Target, a DUF4440 domain-containing protein from Cytophagales: MKMYNLYFQNLVKASTSRIILRTQLVALCTCFCLTFGMGQTAKQKQEGLARSSKLFQALEKRDSLLFELAFNQQNAKGTDSLLHEDFEFYHDQGGLTDSKEKFLGKFKSTSGAKYKPLRKLQKNTLQLFPLYDRGKLYGLIQKGIHEFYMVDSAQKAHLTGSAKFTHLWIKQEDRWCLKRVLSYDHQEAKKD

Starting binder, a nanobody: QVQLQESGGGLVQAGGSLRLSCAASGGIDSVYVMGWFRQAPGKEREFVAASYGIGFLIYYADSVRGRFTISRDNAKNTVYLEMNSLKPEDTAVYYCAARPPTSKSLRPAEGYEFWGQGTQVTVSS

Predicted complex (target, then binder):
């Protein structure tokens, strides 16, 4: 009688372990298939470079660096290192800035400012389109929507406006240099 | 203490142009909004244009869009209003104003902390 109970308990434990392993394997396979299938069937078409590509990720980082230096900090020297020598800035409200020197000359460091400017790229709006000349990658068109904030002394961010942007990046040697900035469809903050 | 000083007002024929200047003294923060309001006789002071010091965030009243251009020179702490294609309806005292940044509209005058003395613009037909 003790021998049959021990044997039955061992069979139940072995069956439970196999059921648990199969259930975990099926759940992992089901989650992978569902995640993969939902990504394939519900995914909006990504125009331009895939977000997973190394080039997209590199330019996403360069976009963040650009606005950290040129908008958040107003760091003229740092920004200059990102700009093409023939840089131009087109603004739908502020007009044309037709040289790098004029653009950088308007900077005044935000170090010590009571309010801190902050630019945020609107999630999932960044698109990149490669430019080729006879098979050679020479540039990128970068598009998106971004939002502008001012951060108060309590570290709370307040939306001040938004805009669409289109940037032309030119490949020079092994660097990406910003040649054209188009900033347009500026909207005031809606909260009033 | 921040002080705003306007110049460049005057009399001009309809269709003409004027350039207003407003110099800020007393250490205005570059992140402050600087802008222009106007007040015609018997009317309330109304928004004309405003510019953030950073990022070229610029806003215009609909009545002046395309005719007026606000610009800013942070090195000189000066804001400009270039007025083109002037109309008799543009006749007013023009005021320079400055305020801290806001998540609210820039159009209401009560948000502005500093004001200039005003400069008269008269547009004859």
């Amino acid at each position: 009688m003790k021998m049959y109970n021990l044997y039955f308990q061992n069979l139940v434990k072995a069956s439970t372990s196999r059921i648990i392993l199969r259930t975990q394997l099926v759940a992992l396979c089901t989650c992978f298939c569902l995640t993969f299938g939902m990504g394939q069937t519900a995914k909006q078409k990504q125009e331009g470079l895939a977000r997973s590509s190394k080039l997209f990720q590199a330019l996403e980082k360069r976009d963040s660096l650009l606005f950290e230096l040129a908008f958040n900090q107003q760091n003229a020297k740092g920004t200059d290192s990102l700009l093409h020598e023939d840089f131009e800035f087109y603004h739908d409200q502020g007009g044309l800035t037709d040289s790098k020197e004029k653009f950088l000359g308007k900077f005044k460091s935000t170090s010590g400012a009571k309010y801190k400017p902050l630019r945020k790229l609107q999630k999932n709006t960044l698109q990149l389109f490669p430019l080729y000349d006879r098979g050679k990658l020479y540039g990128l068109i970068q598009k998106g929507i971004h939002e502008f904030y001012m951060v108060d002394s309590a570290q709370k961010a307040h939306l001040t406006g938004s805009a669409k942007f289109t940037h032309l990046w030119i490949k020079q040697e092994d660097r990406w240099c910003l040649k054209r900035v188009l900033s347009y469809d500026h909207q005031e903050a809606k909260k009033d | 203490q921040v002080q705003l000083q306007e110049s460049g007002g005057g009399l001009v024929q309809a269709g003409g142009s004027l350039r207003l200047s407003c110099a800020a003294s007393g250490g205005i923060d570059s992140v402050y909004v600087m802008g222009w309001f106007r007040q015609a006789p018997g009317k309330e002071r109304e928004f004309v244009a405003a510019s953030y010091g950073i990022g070229f965030l610029i806003y215009y009243a609909d009545s002046v869009r395309g005719r007026f251009t606000i610009s800013r020179d942070n090195a000189k702490n000066t804001v400009y209003l270039e007025m083109n294609s002037l109309k008799p309806e543009d006749t007013a005292v023009y005021y320079c104003a400055a305020r801290p940044p806001t998540s609210k509209s820039l159009r209401p005058a009560e948000g502005y902390e500093f004001w200039g003395q005003g400069t008269q613009v008269t547009v004859s037909s």

The site combines nonpolar and aromatic target residues (F71, Y115, P117, F148, M150) with loops bearing charges (K108, K114, E188). The nanobody reaches it mainly through its three binding loops, CDR1, CDR2 and CDR3. Numbering runs sequentially along each chain and follows no antibody scheme. All structures and binding outcomes here are computer predictions, not measurements.

## Step 1: L57N

Q: If L57N is the only difference from the starting design, does predicted binding remain the same?

A: Yes, about the same. In CDR2, leucine rests against target F148, whereas the polar asparagine only grazes that area. Binder I54 and N74 gain contacts, which may compensate. The starting design remains the running best.

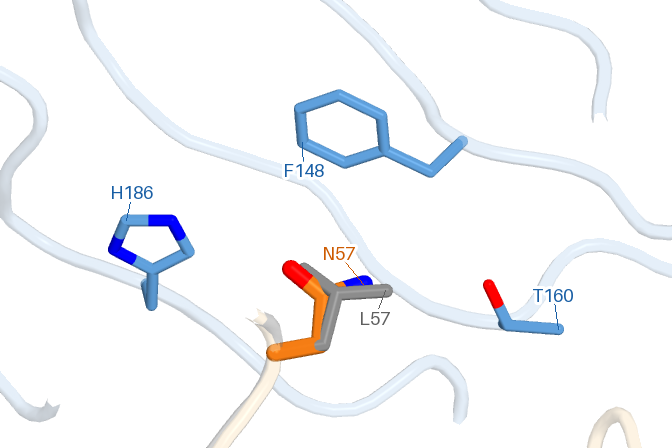
L57N, with the old side chain in gray, the new one in orange, and target F148, T160 and H186 in blue. The close-ups each come from a single predicted structure, whose polar contacts are dashed; only those that persist from model to model count as bonds in the text.

## Step 2: S103H

Q: What is the expected effect of S103H on binding?

A: Essentially none is expected. The larger histidine in CDR3 turns a glancing contact with target H158 into packing and a hydrogen bond, but binder V31 loses target M150. These changes may cancel, and serine stays.

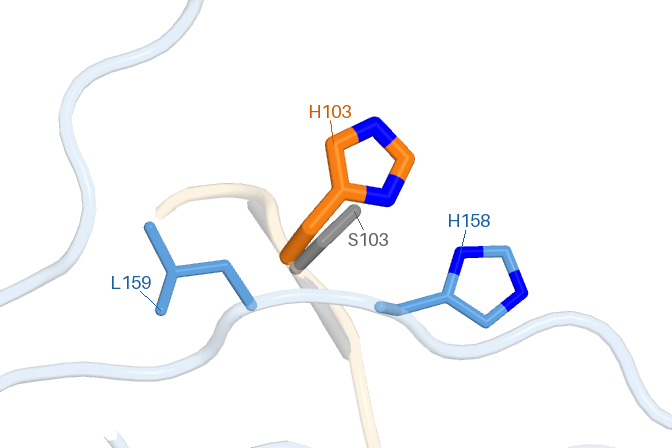
S103H beside target H158 and L159.

## Step 3: P101L

Q: Does the P101L variant gain or lose predicted affinity?

A: It loses predicted affinity and is dropped. This CDR3 proline lies against target Y115 and M150; leucine keeps M150 but trades Y115 for T160. Proline's ring also restricts the backbone, so it may hold the loop in a useful shape.

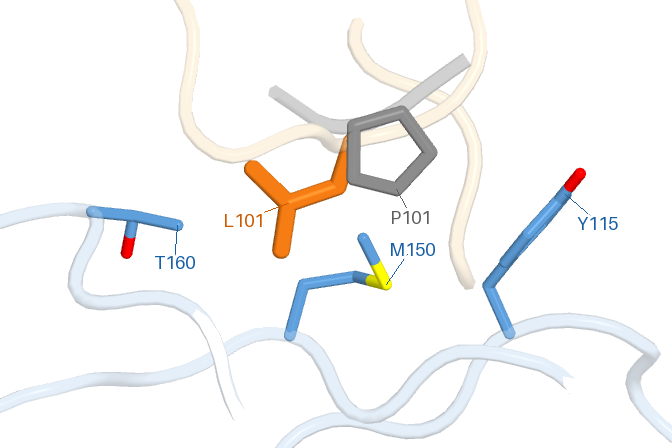
P101L with target Y115, M150 and T160.

## Step 4: L57M

Q: Is computed binding lower or higher after L57M?

A: Higher, so L57M enters the running best. Methionine preserves the CDR2 contact with target F148 and also reaches G161 and H186, while binder D73 picks up target K106. A longer, flexible nonpolar chain plausibly fits this surface better than leucine or asparagine.

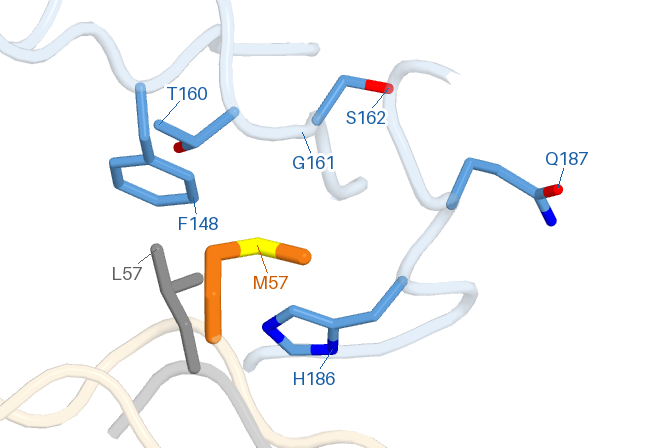
L57M among target residues including F148, G161 and H186.

## Step 5: F56M/P101I

Q: Is F56M/P101I predicted to strengthen or weaken binding?

A: It is predicted to weaken it, and neither substitution is kept. In CDR2, M56 retains target F71 but loses F148, and its backbone hydrogen bond moves from target H186 to H91. In CDR3, I101 keeps proline's partners. Elsewhere, binder D29 loses its hydrogen bond to the target K114 backbone. Either substitution could be responsible.

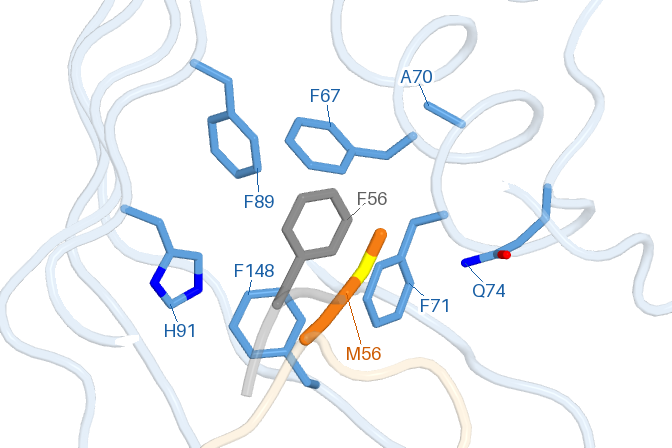
F56M with target residues including F71, H91 and F148.

## Step 6: L106T

Q: True or false: L106T costs the binder some predicted binding.

A: True, and the predicted loss is large. This CDR3 leucine has no stable target contact, and threonine merely brushes target A189 and K191. Yet the binder shifts, separating its D29 from target A113 and K114 and its F56 from target F148. Leucine, which stays, may support the loop's shape.

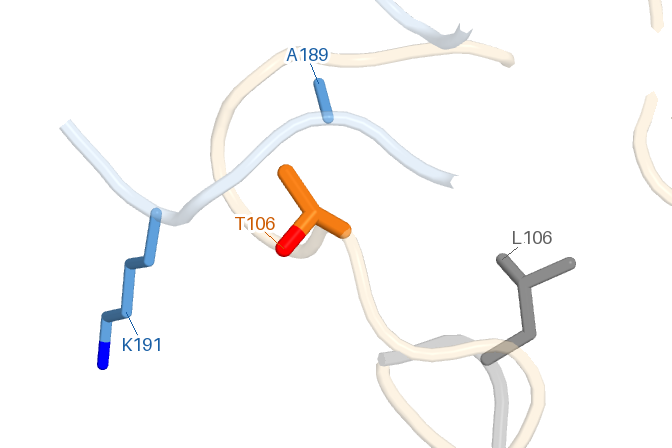
L106T near target A189 and K191, with the old binder overlaid on the new pose.

## Step 7: K104G

Q: With K104G as the only difference from the running best, does modelled binding stay the same?

A: Yes, roughly, so it is not adopted. The CDR3 lysine has no lasting contact to give up, and glycine only skims target A189, K190 and D192. The binder repositions in what seems an even trade: its T102 gains target Y115 and H158, while its F56 exchanges target F71 and F148 for K106.

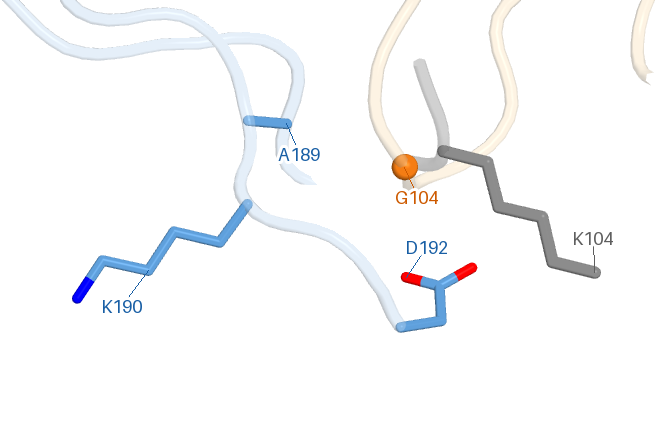
K104G near target A189, K190 and D192.

## Step 8: T102A

Q: In brief, what is T102A expected to do to binding?

A: It is expected to diminish binding, so threonine stays. This CDR3 residue only lightly touches target L159 and T160, and alanine makes no persistent contact. So small a change in contacts does not explain the loss.

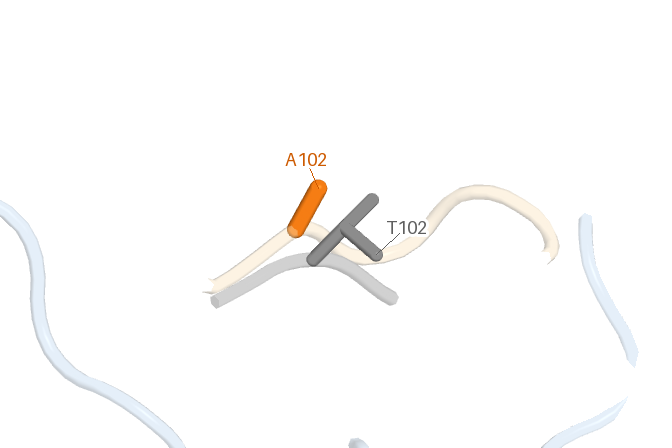
T102A, with no target residue near enough to be drawn.

## Step 9: P101L/S103T

Q: Does P101L/S103T gain or lose computed affinity for the target?

A: It loses computed affinity and is set aside. In CDR3, T103 gains packing against target M150 and H158, but L101 again gives up target Y115, and binder D29 releases target A113 and K114. Step 3 makes P101L the likelier cause, although S103T is not tested alone.

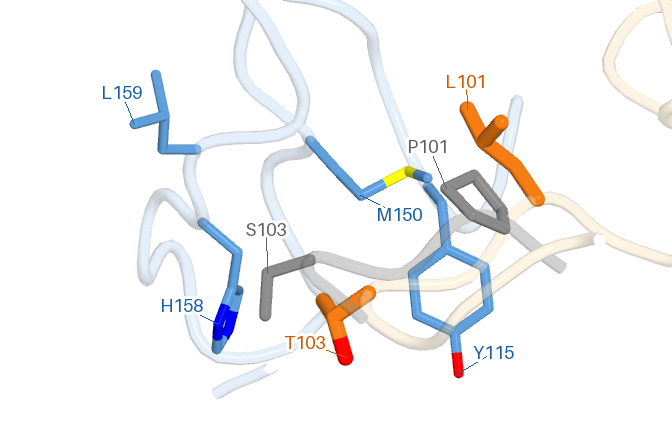
P101L/S103T with target Y115, M150, H158 and L159.

## Step 10: V31Q

Q: After V31Q, is predicted binding lower or higher?

A: Higher, and V31Q joins L57M in the running best. In CDR1, valine touches target Y115, P117 and M150, while the polar glutamine keeps only Y115. The binder settles differently, bringing its D29 against target Y115 and moving its F56 from target F71 and F148 to F103 and K106. The gain may come from this rearrangement.

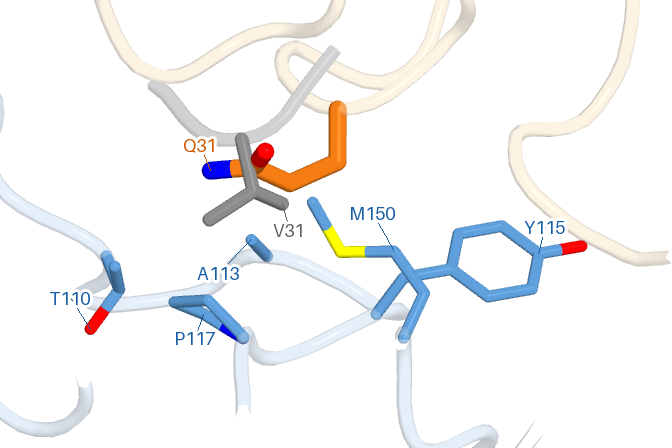
V31Q with target residues including Y115, P117 and M150.

## Step 11: D29N/Y59F

Q: Does the prediction for D29N/Y59F show stronger or weaker binding?

A: Weaker, so the pair is discarded. In CDR1, D29 hydrogen-bonds to the target K114 backbone and lies against K114 and Y115; neutral asparagine holds none of these. In CDR2, F59 meets target E188 as tyrosine does, and the binder's placement changes. The contacts point toward D29N, but the two effects are not separated.

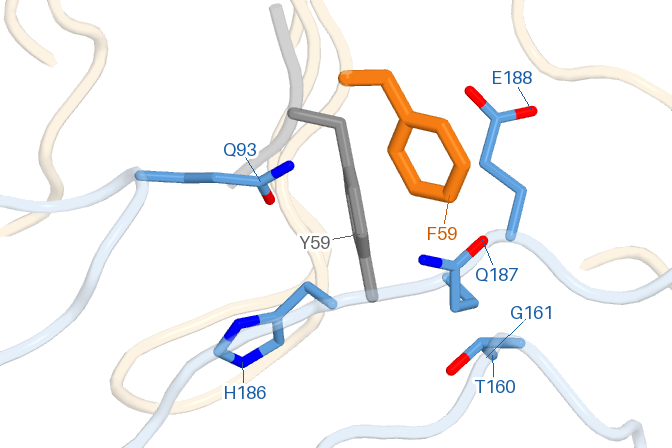
Y59F with target residues including Q187 and E188.

## Step 12: G111R

Q: True or false: G111R is predicted to cost some binding.

A: False; it gains predicted binding and is carried forward. Glycine at this CDR3 position makes no stable contact, whereas the long, positive arginine forms a salt bridge with target D192. That charge pairing probably helps. Binder S103 and L106 also gain target H158 and E188, respectively, though some packing on target Y115 is lost.

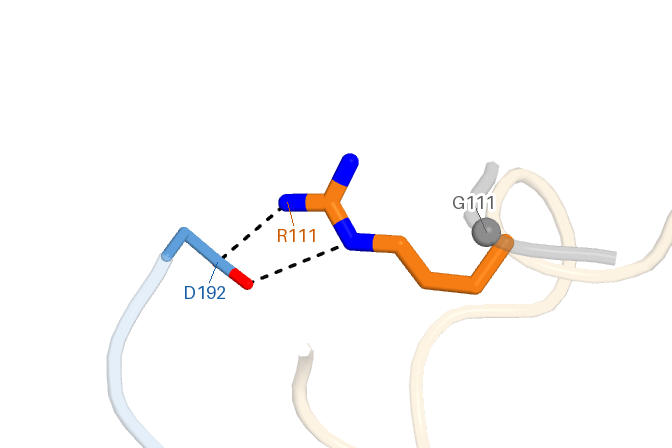
G111R with target D192.

## Step 13: K104G

Q: If K104G alone is applied to the new running best, does predicted binding remain the same?

A: Yes, about the same. The CDR3 lysine now leans on target D192, which glycine hardly reaches, but neighboring binder S103 gains a backbone hydrogen bond to target H158. One may offset the other, and the running best is unchanged.

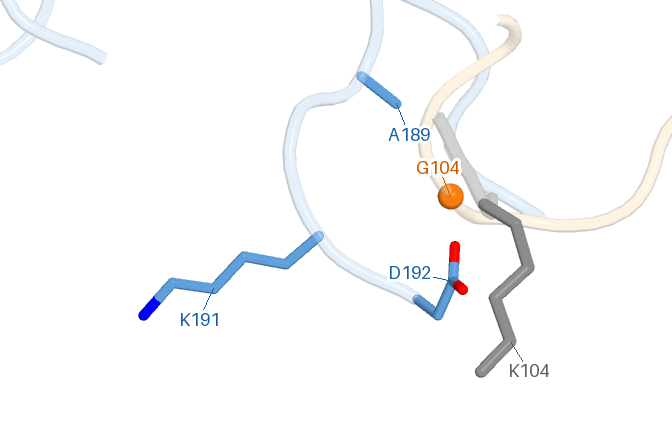
K104G near target A189, K191 and D192.

## Step 14: Q31S/K104G

Q: What effect on binding is expected from Q31S/K104G?

A: It is expected to enhance binding, and both substitutions are kept. In CDR1, serine still touches target Y115 and adds a hydrogen bond to its backbone, which neither valine nor glutamine makes. In CDR3, G104 again gives up packing on target D192. Since K104G alone is neutral on this same background, Q31S probably supplies the gain.

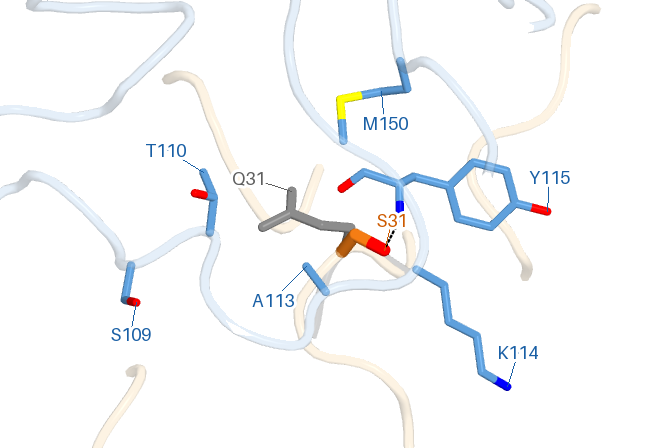
Q31S with target residues including A113, K114 and Y115.

## Step 15: D29W

Q: Does the D29W variant gain or lose modelled affinity?

A: It loses a great deal of modelled affinity, so aspartate stays. Tryptophan forfeits the CDR1 packing on target A113 and K114 and the hydrogen bond to the K114 backbone, finding no steady partner instead. A compact carboxylate can accept a hydrogen bond from a backbone NH, a role the bulky indole is unlikely to fill.

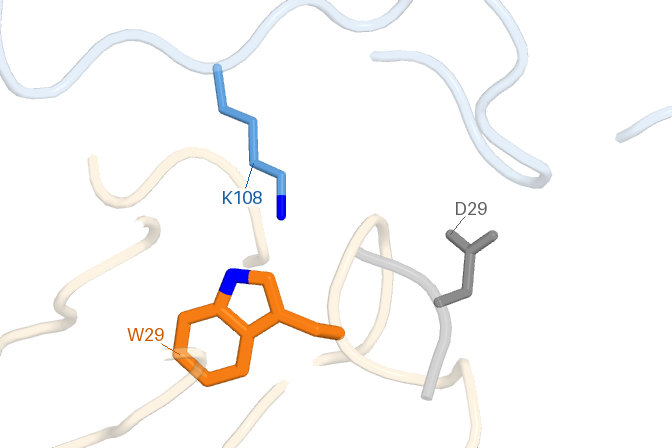
D29W near target K108, with the old binder overlaid on the new pose.

## Step 16: P101S

Q: Is predicted binding lower or higher with P101S?

A: Lower, and proline is retained. Serine still meets target Y115 and M150 from CDR3, but binder D29 loses its hold on target A113 and K114. Keeping the local partners appears insufficient; proline's rigidity may help seat CDR1 as well.

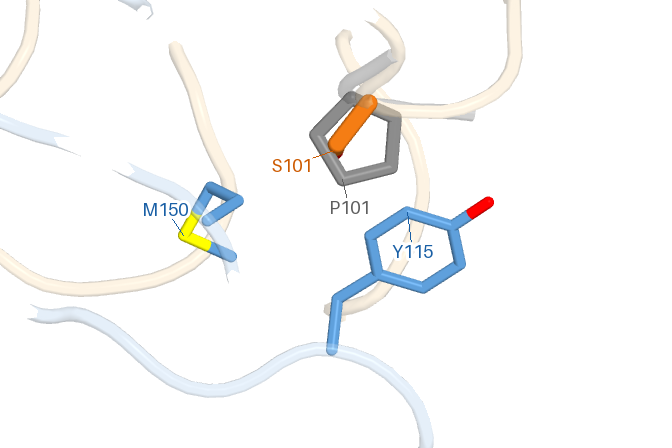
P101S with target Y115 and M150.

## Step 17: I54L/L106T

Q: Is I54L/L106T predicted to strengthen or weaken binding?

A: It is predicted to weaken it and is not kept. In CDR2, L54 holds target Q74 and P117 but loses T110. In CDR3, T106 gains hydrogen bonds to target E188, which leucine only grazes, yet binder F56, M57 and T102 each lose packing. Step 6 casts suspicion on L106T, though on a different background, and I54L may contribute.

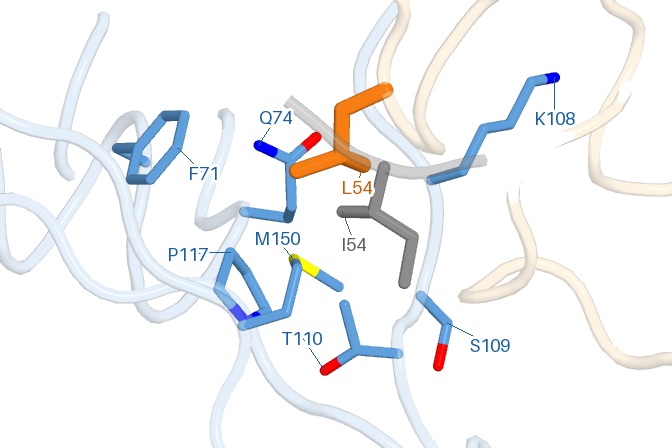
I54L with target residues including Q74, T110 and P117.

## Step 18: S31R/P101N

Q: True or false: S31R/P101N costs the binder some computed binding.

A: True, computed binding falls sharply, and the pair is dropped. In CDR1, the long arginine touches target A113 but loses serine's packing and hydrogen bond with Y115. In CDR3, N101 keeps target Y115 and M150, yet binder D29 detaches from target A113 and K114, as it does with P101S. Both substitutions may play a part.

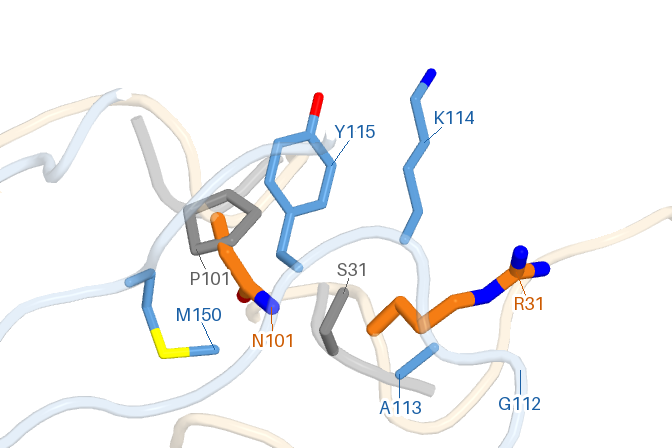
S31R/P101N with target residues including A113, K114, Y115 and M150.

## The overall best

The best design comes from step 14, carries V31S/L57M/K104G/G111R, and is predicted to bind far better than the start, with a confidently modelled interface.

Final sequence: QVQLQESGGGLVQAGGSLRLSCAASGGIDSSYVMGWFRQAPGKEREFVAASYGIGFMIYYADSVRGRFTISRDNAKNTVYLEMNSLKPEDTAVYYCAARPPTSGSLRPAERYEFWGQGTQVTVSS

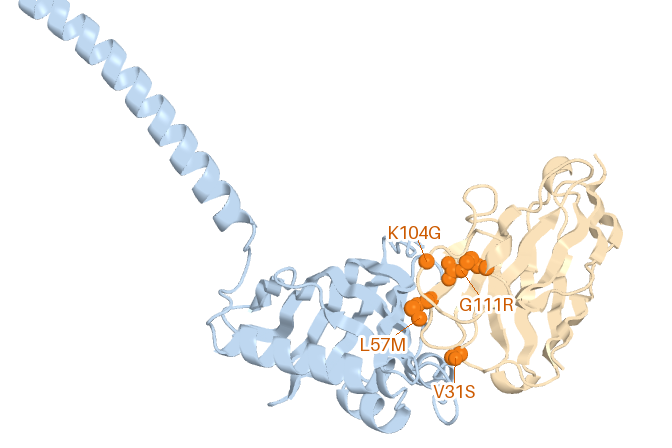
The final complex, with the target in pale blue, the binder in pale orange, and side chains that differ from the start as orange spheres.

## What this target wants

In CDR1, the predictions favor short polar side chains that hydrogen-bond to the target's backbone: aspartate at 29 for target K114 and serine at 31 for target Y115. Every variant that loses the D29 bond fares worse, even when the substitution lies in another loop.

In CDR2, they favor flexible, nonpolar methionine at 57, which ends up against target F71, F148 and T160. Binder I54 and F56 supply further packing, though neither is varied alone.

In CDR3, they favor proline at 101 against target Y115 and M150, threonine over alanine at 102, leucine over threonine at 106, and arginine at 111 to pair with target D192, alongside the salt bridge from binder R107 to target E188. Binder positions 103 and 104 tolerate histidine and glycine, respectively.

The predictions argue against replacing binder P101 or putting a bulky aromatic at 29. They also caution against judging a substitution by its own contacts, since new hydrogen bonds can accompany weaker predicted binding, and a residue with no steady target contact can still matter greatly.